# Reviewing a minibinder against a Luteimonas RNase A-like domain

The target is an RNase A-like domain-containing protein from Luteimonas: MSVSSVSAAGWSPAYDALRAQTEQPGPIGTDPPAPVDQVPGGGLEAHEQAGSHLIERHVGKSEQDLVERLQRENISASSSFRDLPSAEHFIAATIAENQGKIDAWVDGKGGNRLVLDGHFDASTGISVKRGESEATDVYSVKLVLERSDKLGIGYRIVTGYPTTP

The starting design is a 70-residue helical minibinder: QRVSEEEIIEAFEYSLDVFAEDEEAQKLLRELYSYFRRGKITEEQYERLARALQNFDFEELKELVKELRQ

Predicted starting complex, target first:
Amino acid sequence: MSVSSVSAAGWSPAYDALRAQTEQPGPIGTDPPAPVDQVPGGGLEAHEQAGSHLIERHVGKSEQDLVERLQRENISASSSFRDLPSAEHFIAATIAENQGKIDAWVDGKGGNRLVLDGHFDASTGISVKRGESEATDVYSVKLVLERSDKLGIGYRIVTGYPTTP
Amino acid sequence: QRVSEEEIIEAFEYSLDVFAEDEEAQKLLRELYSYFRRGKITEEQYERLARALQNFDFEELKELVKELRQ
């Protein structure tokens, strides 16, 4: 009579969750890494619920929306990712590129907020600067994180937007 | 070590750029900059301001503005 197996100690919960997410039959012994198209912490909507204004301000806005925001608010630029999937992609990629810096910052000393940049070959979105009347395509991301326990990853997104370098 | 006035000015400019699209941040930073440029801050507030800007500590920046509005 065989004894039922006991869960092996030592597996990380994050690794198990990643394996559970993937249902692709793969070549021998491979699972994909965490997808770059999902912002950690439950996606941008989770960060919005935790106090971010990124989706509200910077996703799916037309050129006219951006111009009108500049007329309404005393800000120096107004920008938008094309849509939510695009924002998820570019912000997740910015985080992935900077993950070592984020990990060191979460566990270390330094300020309460971390500023990150991402640079891309494809347009990240559109931007209108104060004093200008037309949107232009931009190719970078500015991202601001804040230390937080709310999402279980050590940080939350304060804001993020497409911009120039 | 005392952060130079030039370094504080550069820190303000950087923060205004980072938060270019956040009206509350713009208002807060511009008001603090005005007090700083007019010399309306104490040496203790100067040191707090320098640290808060370098660390993006907006809770401290808000406290500084509250004190300076008195």
């Amino acid at each position: 009579m065989s004894v039922s197996s006991v869960s092996a100690a030592g597996w990380s919960p994050a690794y198990d969750a990643l394996r559970a997410q993937t249902e692709q039959p793969g070549p021998i012994g491979t699972d994909p890494p965490a997808p770059v198209d999902q912002v950690p912490g439950g996606g941008l909507e989770a960060h919005e619920q935790a106090g971010s204004h990124l989706i509200e301000r910077h996703v799916g806005k037309s050129e006219q929306d951006l111009v009108e925001r500049l007329q309404r608010e005393n800000i120096s630029a107004s920008s938008s990712f094309r849509d939510l999937p695009s924002a998820e992609h570019f912000i997740a990629a910015t985080i992935a590129e900077n993950q070592g810096k984020i990990d060191a910052w979460v566990d270390g000393k330094g300020g309460n907020r971390l500023v990150l940049d991402g640079h891309f070959d494809a347009s990240t979105g559109i931007s209108v600067k104060r004093g200008e009347s037309e949107a232009t395509d931009v190719y970078s991301v500015k991202l601001v994180l804040e230390r937080s326990d709310k999402l279980g990853i050590g940080y939350r997104i304060v804001t993020g937007y497409p911009t120039t370098p | 070590q005392r952060v130079s006035e030039e370094e504080i000015i550069e820190a303000f400019e950087y923060s205004l750029d980072v938060f270019a699209e956040d009206e509350e941040a713009q208002k807060l930073l511009r008001e603090l900059y005005s007090y700083f440029r007019r010399g309306k801050i104490t040496e203790e507030q100067y040191e707090r301001l320098a640290r808060a800007l370098q660390n993006f500590d907006f809770e401290e920046l808000k406290e500084l503005v509250k004190e300076l509005r008195q």

The site takes in the target's helical residues R57, H58 and R69, its E73–S79 stretch, its G111–V115 segment, and strand residues including V144, E146 and Y161. The binder presents the end of helix 1, the following loop, the start of helix 2, and the region joining helices 3 and 4. All structures and binding effects here are computed predictions, and none has been measured.

## Step 1: R30I and F56Y

Binder R30, in helix 2, hydrogen-bonds to the backbone of target N74, while loop residue F56 rests against target R113 and V115. Together, R30I and F56Y produce looser predicted binding than the starting design.

Y56 keeps both neighbors, but I30 has no lasting contact. The binder moves, losing its D17 bond to target Y161 and its Q26 contact with target I75. Either edit could be responsible, and both are dropped.

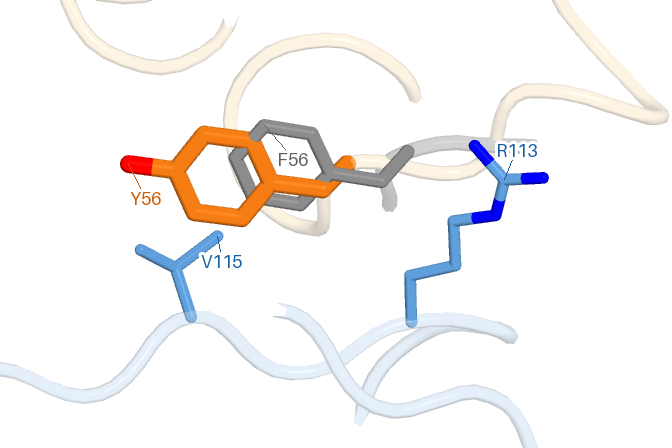
F56Y beside target R113 and V115, with the old side chain gray, the new one orange and target residues blue. The close-ups each come from a single predicted structure, whose polar contacts are dashed; the text counts only contacts that most of the models share.

## Step 2: E23S

Here E23S is examined. Binder E23, in helix 2, lies against the similarly charged target E73 and bonds to the backbone of target N74. Predicted binding is essentially unaffected.

Serine replaces the repulsion with a hydrogen bond to E73. The binder resettles, gaining contacts with target G110, G111 and R113 but losing those made by its D17 and Q26. Gains and losses may cancel, and the edit is not kept.

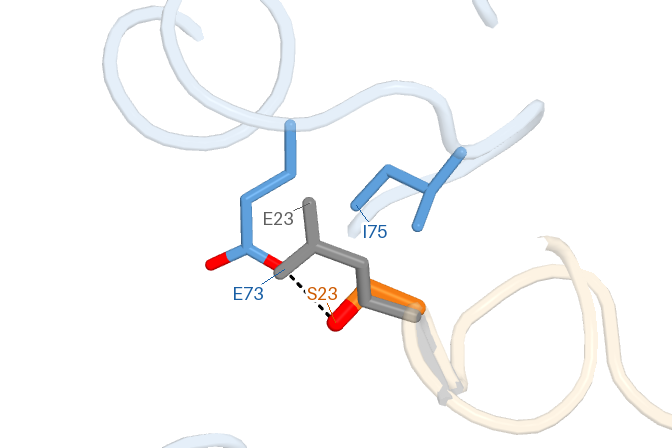
E23S near target E73 and I75, with the old binder laid onto the new pose.

## Step 3: Y14F

Binder Y14, in helix 1, only grazes target V115. With Y14F, the binder likely ranks below the best design so far.

Removing the hydroxyl leaves a ring with no persistent target contact. So faint an interaction hardly explains the decline. Y14 stays.

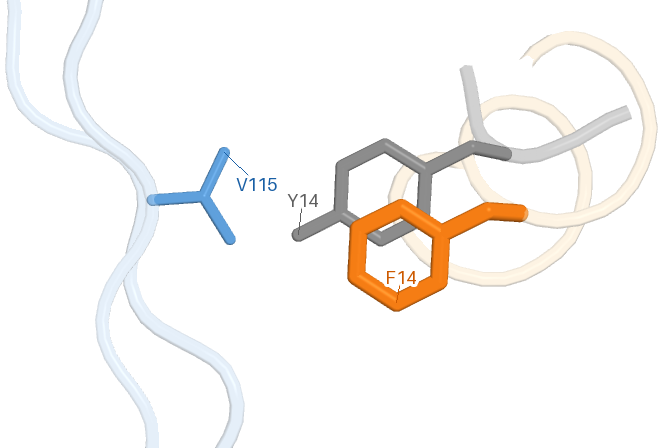
Y14F with target V115.

## Step 4: A20L and N55H

The backbone of binder A20, in the first loop, hydrogen-bonds to target S76. Binder N55, in helix 3, touches target G111 and bonds to its backbone. The pairing of A20L and N55H severely impairs predicted binding.

No reliable placement of the binder emerges. Leucine may crowd a close backbone approach, though histidine could also be at fault. Neither is kept.

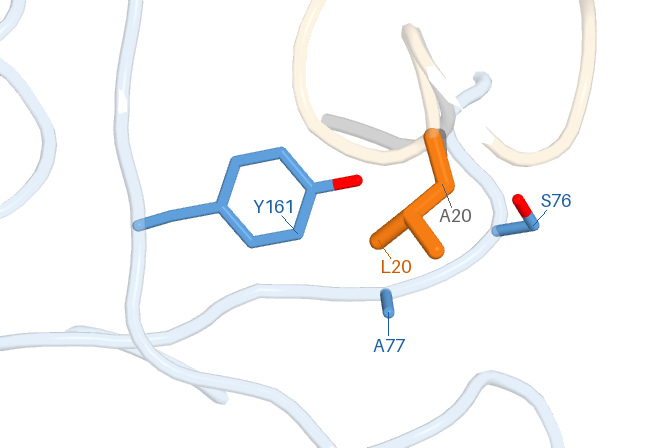
A20L near target S76, A77 and Y161, with the variant laid onto the earlier design's pose.

## Step 5: A20T, D22I, R30Y and F58E

Consider A20T, D22I, R30Y and F58E. Binder A20 and R30 bond to target S76 and N74 respectively, loop residue D22 brushes target R57, R69 and I75, and F58 in helix 4 brushes target R113. Relative to the best design so far, predicted affinity is sharply lowered.

The complex can no longer be modelled with confidence, and all are discarded. Enlarging A20 is again a suspect, but the edits cannot be separated.

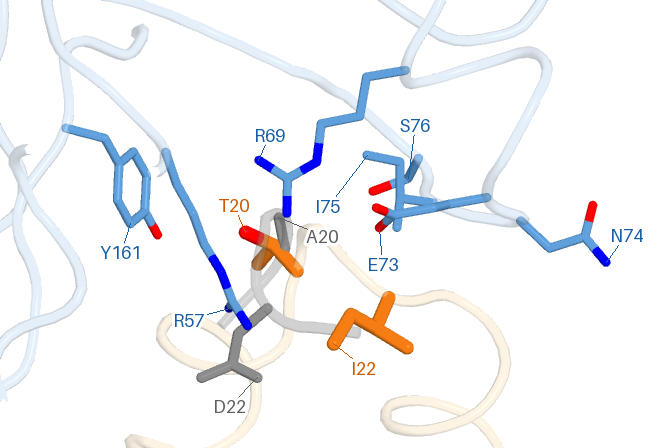
A20T and D22I among target R57, R69, I75, S76 and Y161.

## Step 6: E21A and F56L

Binder E21, in the first loop, nestles among target H58, A77, S78, S79 and Y161. Its side chain bonds to H58 and S79, and its backbone to target R69. Binder F56 covers target R113 and V115. Compared with the best design so far, E21A with F56L produces much looser predicted binding.

The binder's position becomes uncertain. Alanine cannot make glutamate's side-chain bonds, and leucine lacks a flat aromatic face, so both may contribute. Both are set aside.

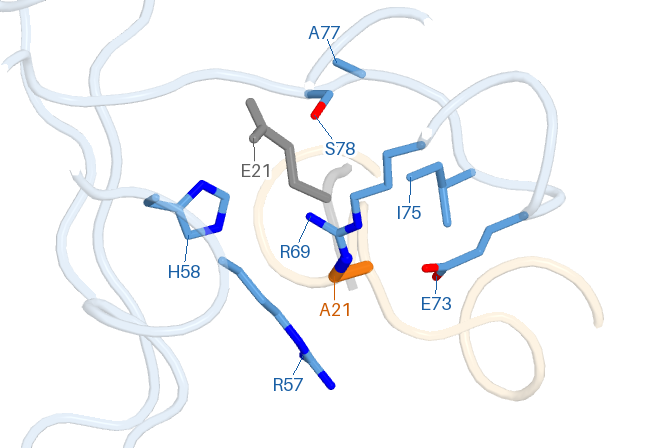
E21A near target H58, R69, A77 and S78.

## Step 7: L16K

Here L16K is examined, at a helix 1 position that makes no regular contact with the target. Predicted binding is diminished.

Lysine makes none either, yet the binder shifts. The contacts offer no explanation, though a charge here might disturb the binder's own packing. L16 stays.

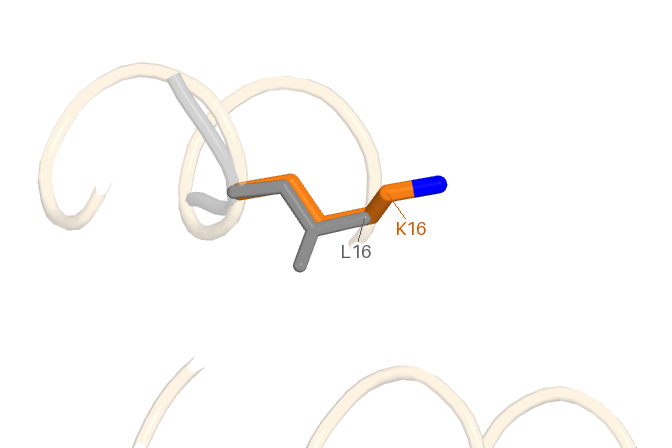
L16K, with no target residue close enough to be drawn.

## Step 8: F19Y and N55Y

Binder F19, ending helix 1, leans on target V144, and binder N55 bonds to the backbone of target G111. With F19Y and N55Y, the binder likely ranks above the best design so far.

Y19 retains V144, and its hydroxyl adds a hydrogen bond to target R113. Y55 lies against G111 without the former bond, and binder Q26 loses target I75. The added bond is a plausible source of the gain, though it is not isolated. Both edits carry forward.

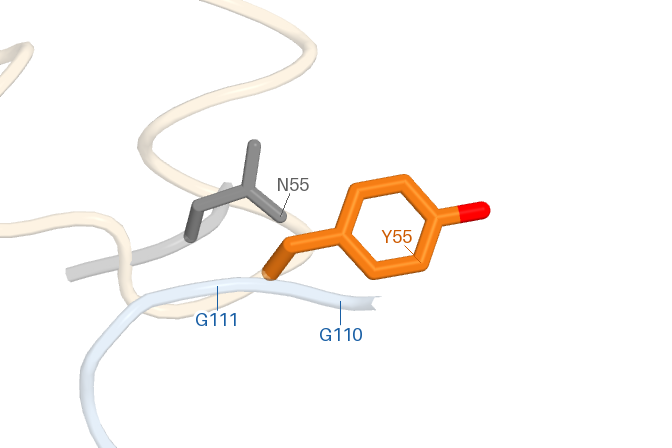
N55Y beside target G110 and G111.

## Step 9: Y19F and Y55D

Binder Y19 now contacts target R113 and V144, and Y55 contacts target G111. Making Y19F and Y55D greatly impairs modelled binding.

F19 keeps V144 but loses the R113 bond, while D55 still touches G111. The missing hydroxyl, an uncompensated charge beside the glycine, or both could account for the drop. The tyrosines are retained.

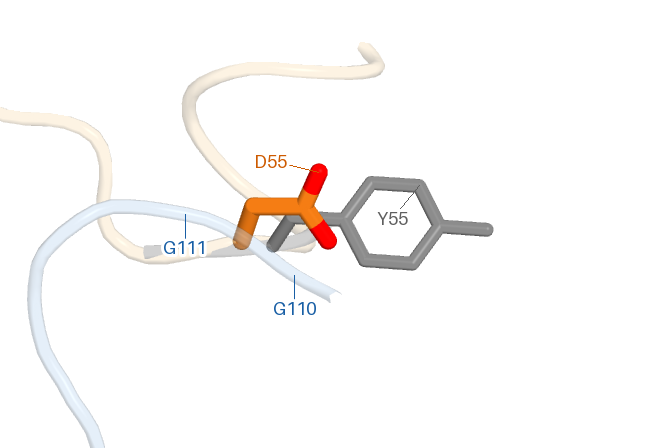
Y55D beside target G110 and G111.

## Step 10: E21N

Consider E21N, at the binder residue that hydrogen-bonds to target H58 and S79. Predicted affinity is lowered steeply relative to the best design so far.

No dependable binding arrangement is found, and this time a single edit is responsible. Asparagine is polar but shorter and uncharged, so the pocket probably needs glutamate's reach, its charge, or both. E21 stays.

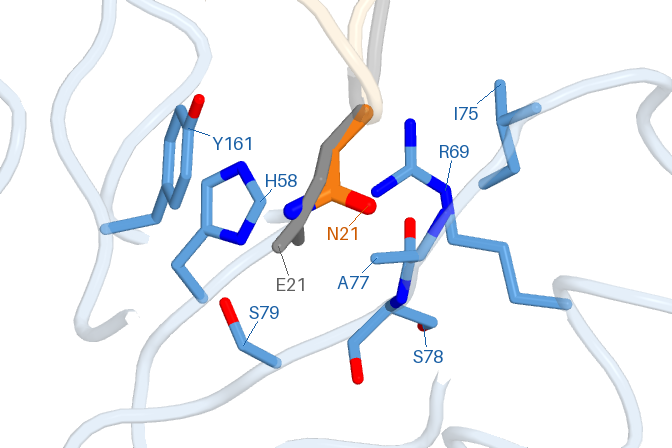
E21N among target H58, R69, S78, S79 and Y161, with the variant laid onto the earlier design's pose.

## Step 11: F58W

Binder F58 now sits against target R113. Compared with the best design so far, F58W produces tighter predicted binding.

W58 keeps that contact, and its backbone gains a hydrogen bond to target N112. The broader indole probably offers a better surface for the arginine. The edit carries forward.

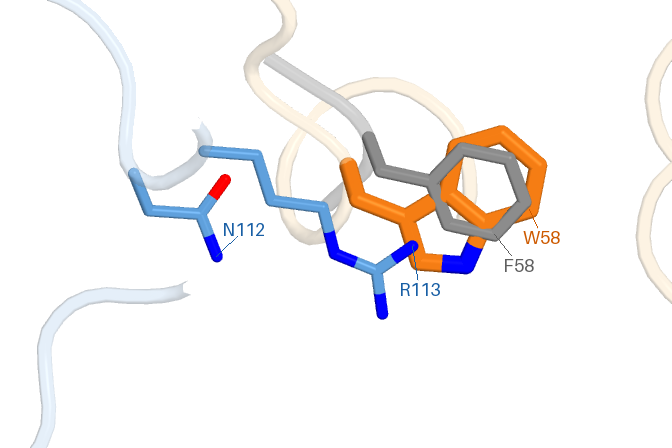
F58W with target N112 and R113.

## Step 12: D57N and W58T

Here D57N and W58T are examined. Binder loop residue D57 skims target N112, while W58 engages both N112 and R113. Predicted binding is greatly diminished.

The model cannot place the binder with any certainty. Losing the ring against R113 seems the likelier cause, although D57N is not tested alone. Neither is kept.

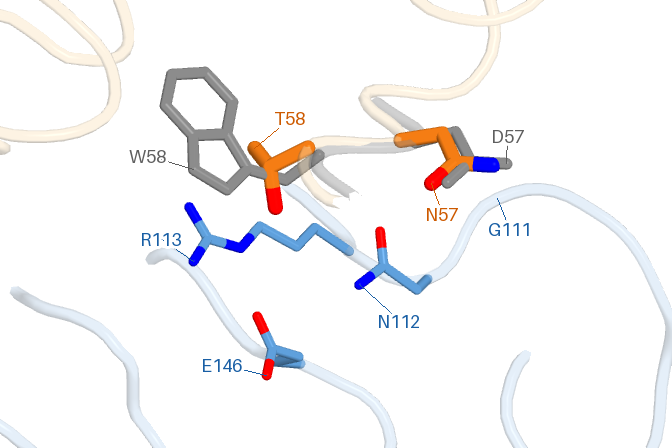
W58T and D57N near target G111, N112, R113 and E146, with the variant laid onto the earlier design's pose.

## Step 13: E23L, Y55N, D57M and E59W

Binder E23 and E59, the latter in helix 4, sit near like charges on the target, E73 and E146 respectively. Binder Y55 and D57 only skirt the target around N112. With E23L, Y55N, D57M and E59W, the binder likely ranks above the best design so far.

L23 lies along target E73, N74 and I75. W59 covers target N112 and E146 and hydrogen-bonds to the latter. Binder N55 and F56 form backbone bonds with target G111 and N112 respectively, while M57 stays peripheral. Exchanging repulsion for packing probably helps, since removing the charge at 23 with serine did not suffice. No single edit can be credited, and all carry forward.

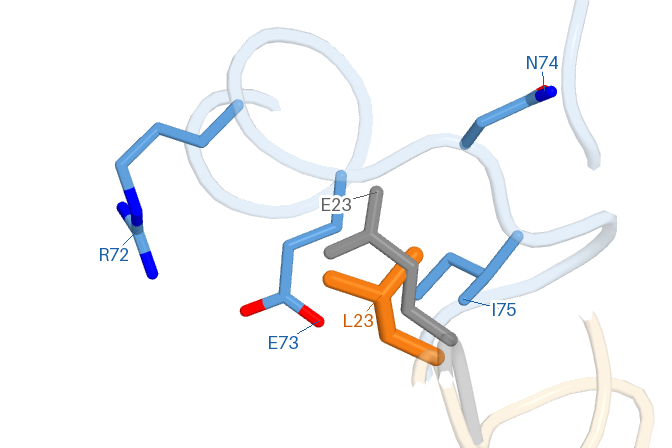
E23L alongside target R72, E73, N74 and I75.

## Step 14: L23E and W58F

Binder L23 lines target E73–I75, and W58 meets target N112 and R113. Reverting them with L23E and W58F impairs predicted binding.

E23 regains its bond to the N74 backbone, but also the repulsion from E73. F58 keeps both partners, so the backbone bond to N112 does not require tryptophan. Elsewhere, binder Y19 loses target V144, F56 its bond to target N112, and W59 its bond to target E146. The loosening appears spread across the interface, and both reversions are dropped.

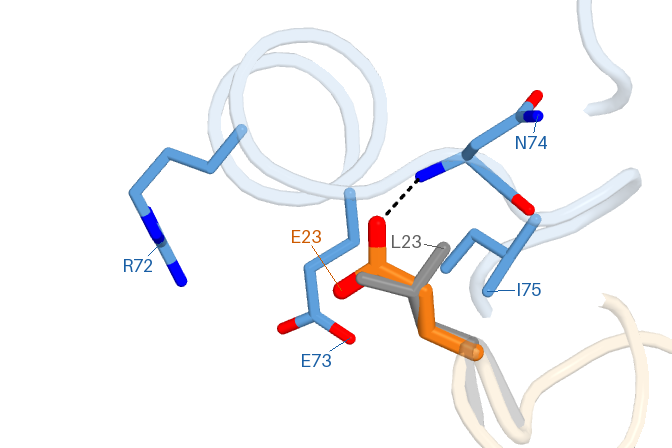
L23E near target E73, N74 and I75, with the old binder laid onto the new pose.

## Step 15: L23V and Q26W

Consider L23V and Q26W in helix 2, where binder L23 spans target E73–I75 and Q26 lightly touches N74 and I75. Relative to the best design so far, predicted affinity is lowered.

V23 no longer reaches N74, and W26 presses against target I75 and S76. Binder E24 gains a salt bridge to target R57, but A20 loses one of its bonds to S76. Valine may be too short, or tryptophan may disturb the loop. Neither is kept.

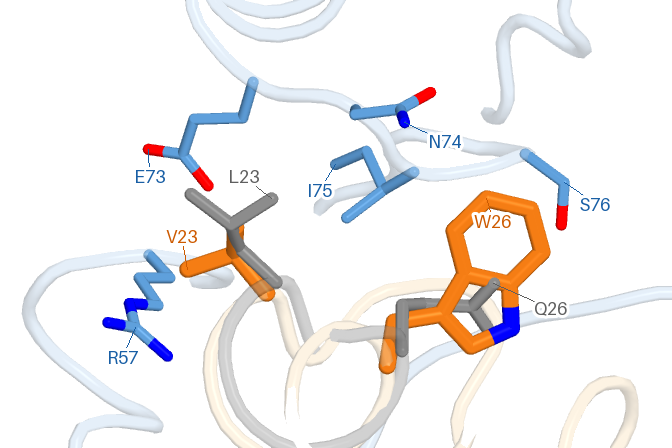
L23V and Q26W with target R57, E73, N74, I75 and S76.

## Step 16: V18A, E21K, Q26Y and F56L

Binder V18, in helix 1, touches target V115 and bonds through its backbone to target Y161. E21 fills the pocket at target S79, Q26 grazes target N74 and I75, and F56 holds target N112, R113 and V115. Together, V18A, E21K, Q26Y and F56L produce far looser predicted binding.

No trustworthy complex results, and all are discarded. Given E21N, reversing the charge at 21 could be enough, though the smaller residues facing V115 may contribute.

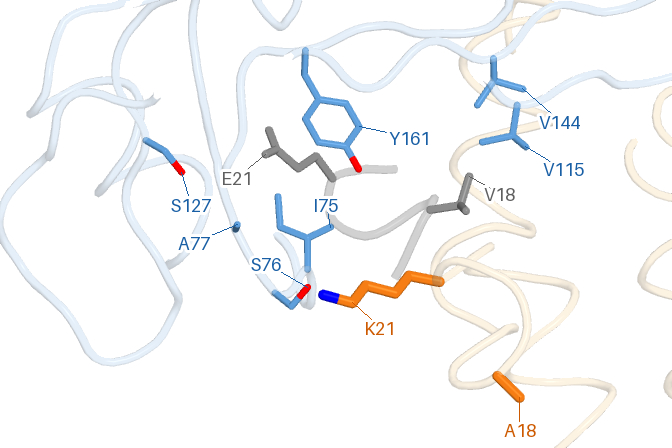
E21K and V18A near target S76, A77, V115, V144 and Y161, with the variant laid onto the earlier design's pose.

## Step 17: D17Y, V18I, E21M and R30E

Here D17Y, V18I, E21M and R30E are examined. The backbones of binder D17 and V18 bond to target Y161, E21 bonds to target S79, and R30 now only brushes target N74. Predicted binding is heavily diminished.

The binding arrangement is again unresolved. Methionine has length but no carboxylate, which fits the other replacements at 21, although the accompanying edits prevent a firm attribution. None is kept.

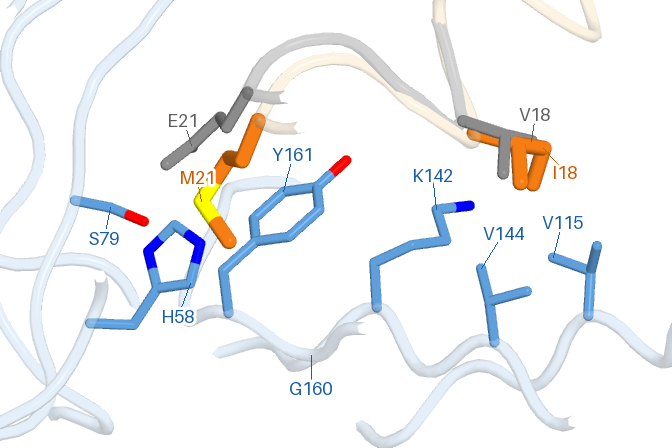
E21M and V18I near target H58, S79, V115, V144 and Y161, with the variant laid onto the earlier design's pose.

## The resulting design

The best design overall comes from step 13: QRVSEEEIIEAFEYSLDVYAEDLEAQKLLRELYSYFRRGKITEEQYERLARALQNFMWWELKELVKELRQ

It differs from the start by F19Y, E23L, D57M, F58W and E59W, with position 55 back to asparagine. Its interface is modelled with confidence, and it is predicted to bind far better than the starting design.

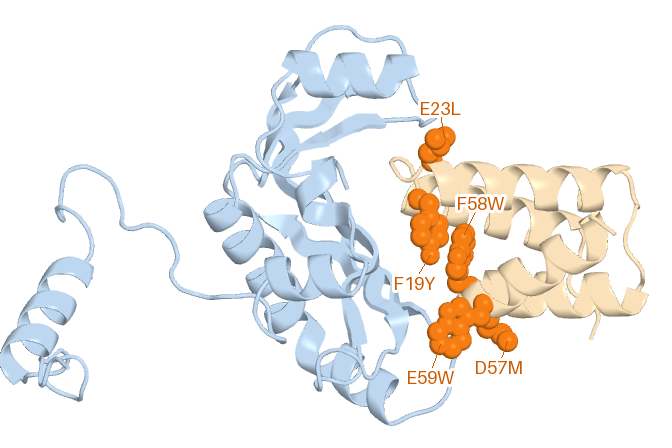
The whole final complex, with the target pale blue, the binder pale orange and side chains that differ from the start as orange spheres.

## What this target wants from a binder

The predictions favor glutamate at binder position 21, reaching into the pocket of target H58, A77–S79 and Y161. Around it, the backbone of binder D17 and V18 bonds to target Y161, and that of A20 to target S76. Keeping position 20 small looks prudent, although larger residues appear only in combinations.

They also favor aromatic side chains around target R113: Y19 bonding to it while touching V144, F56 covering it and V115, and W58 lying against it. Tryptophan at 58 is the one gain shown by a single edit. Binder N55 and F56 add backbone bonds along target G111–R113. Opposite target E73 and E146, the favored combination is leucine at 23 and tryptophan at 59.

The predictions argue against replacing E21, shrinking the rings at 56 and 58, or keeping glutamates opposite those acidic target residues. Binder Y14 and L16 are also best left in place, since editing either weakens predicted binding despite little or no contact with the target.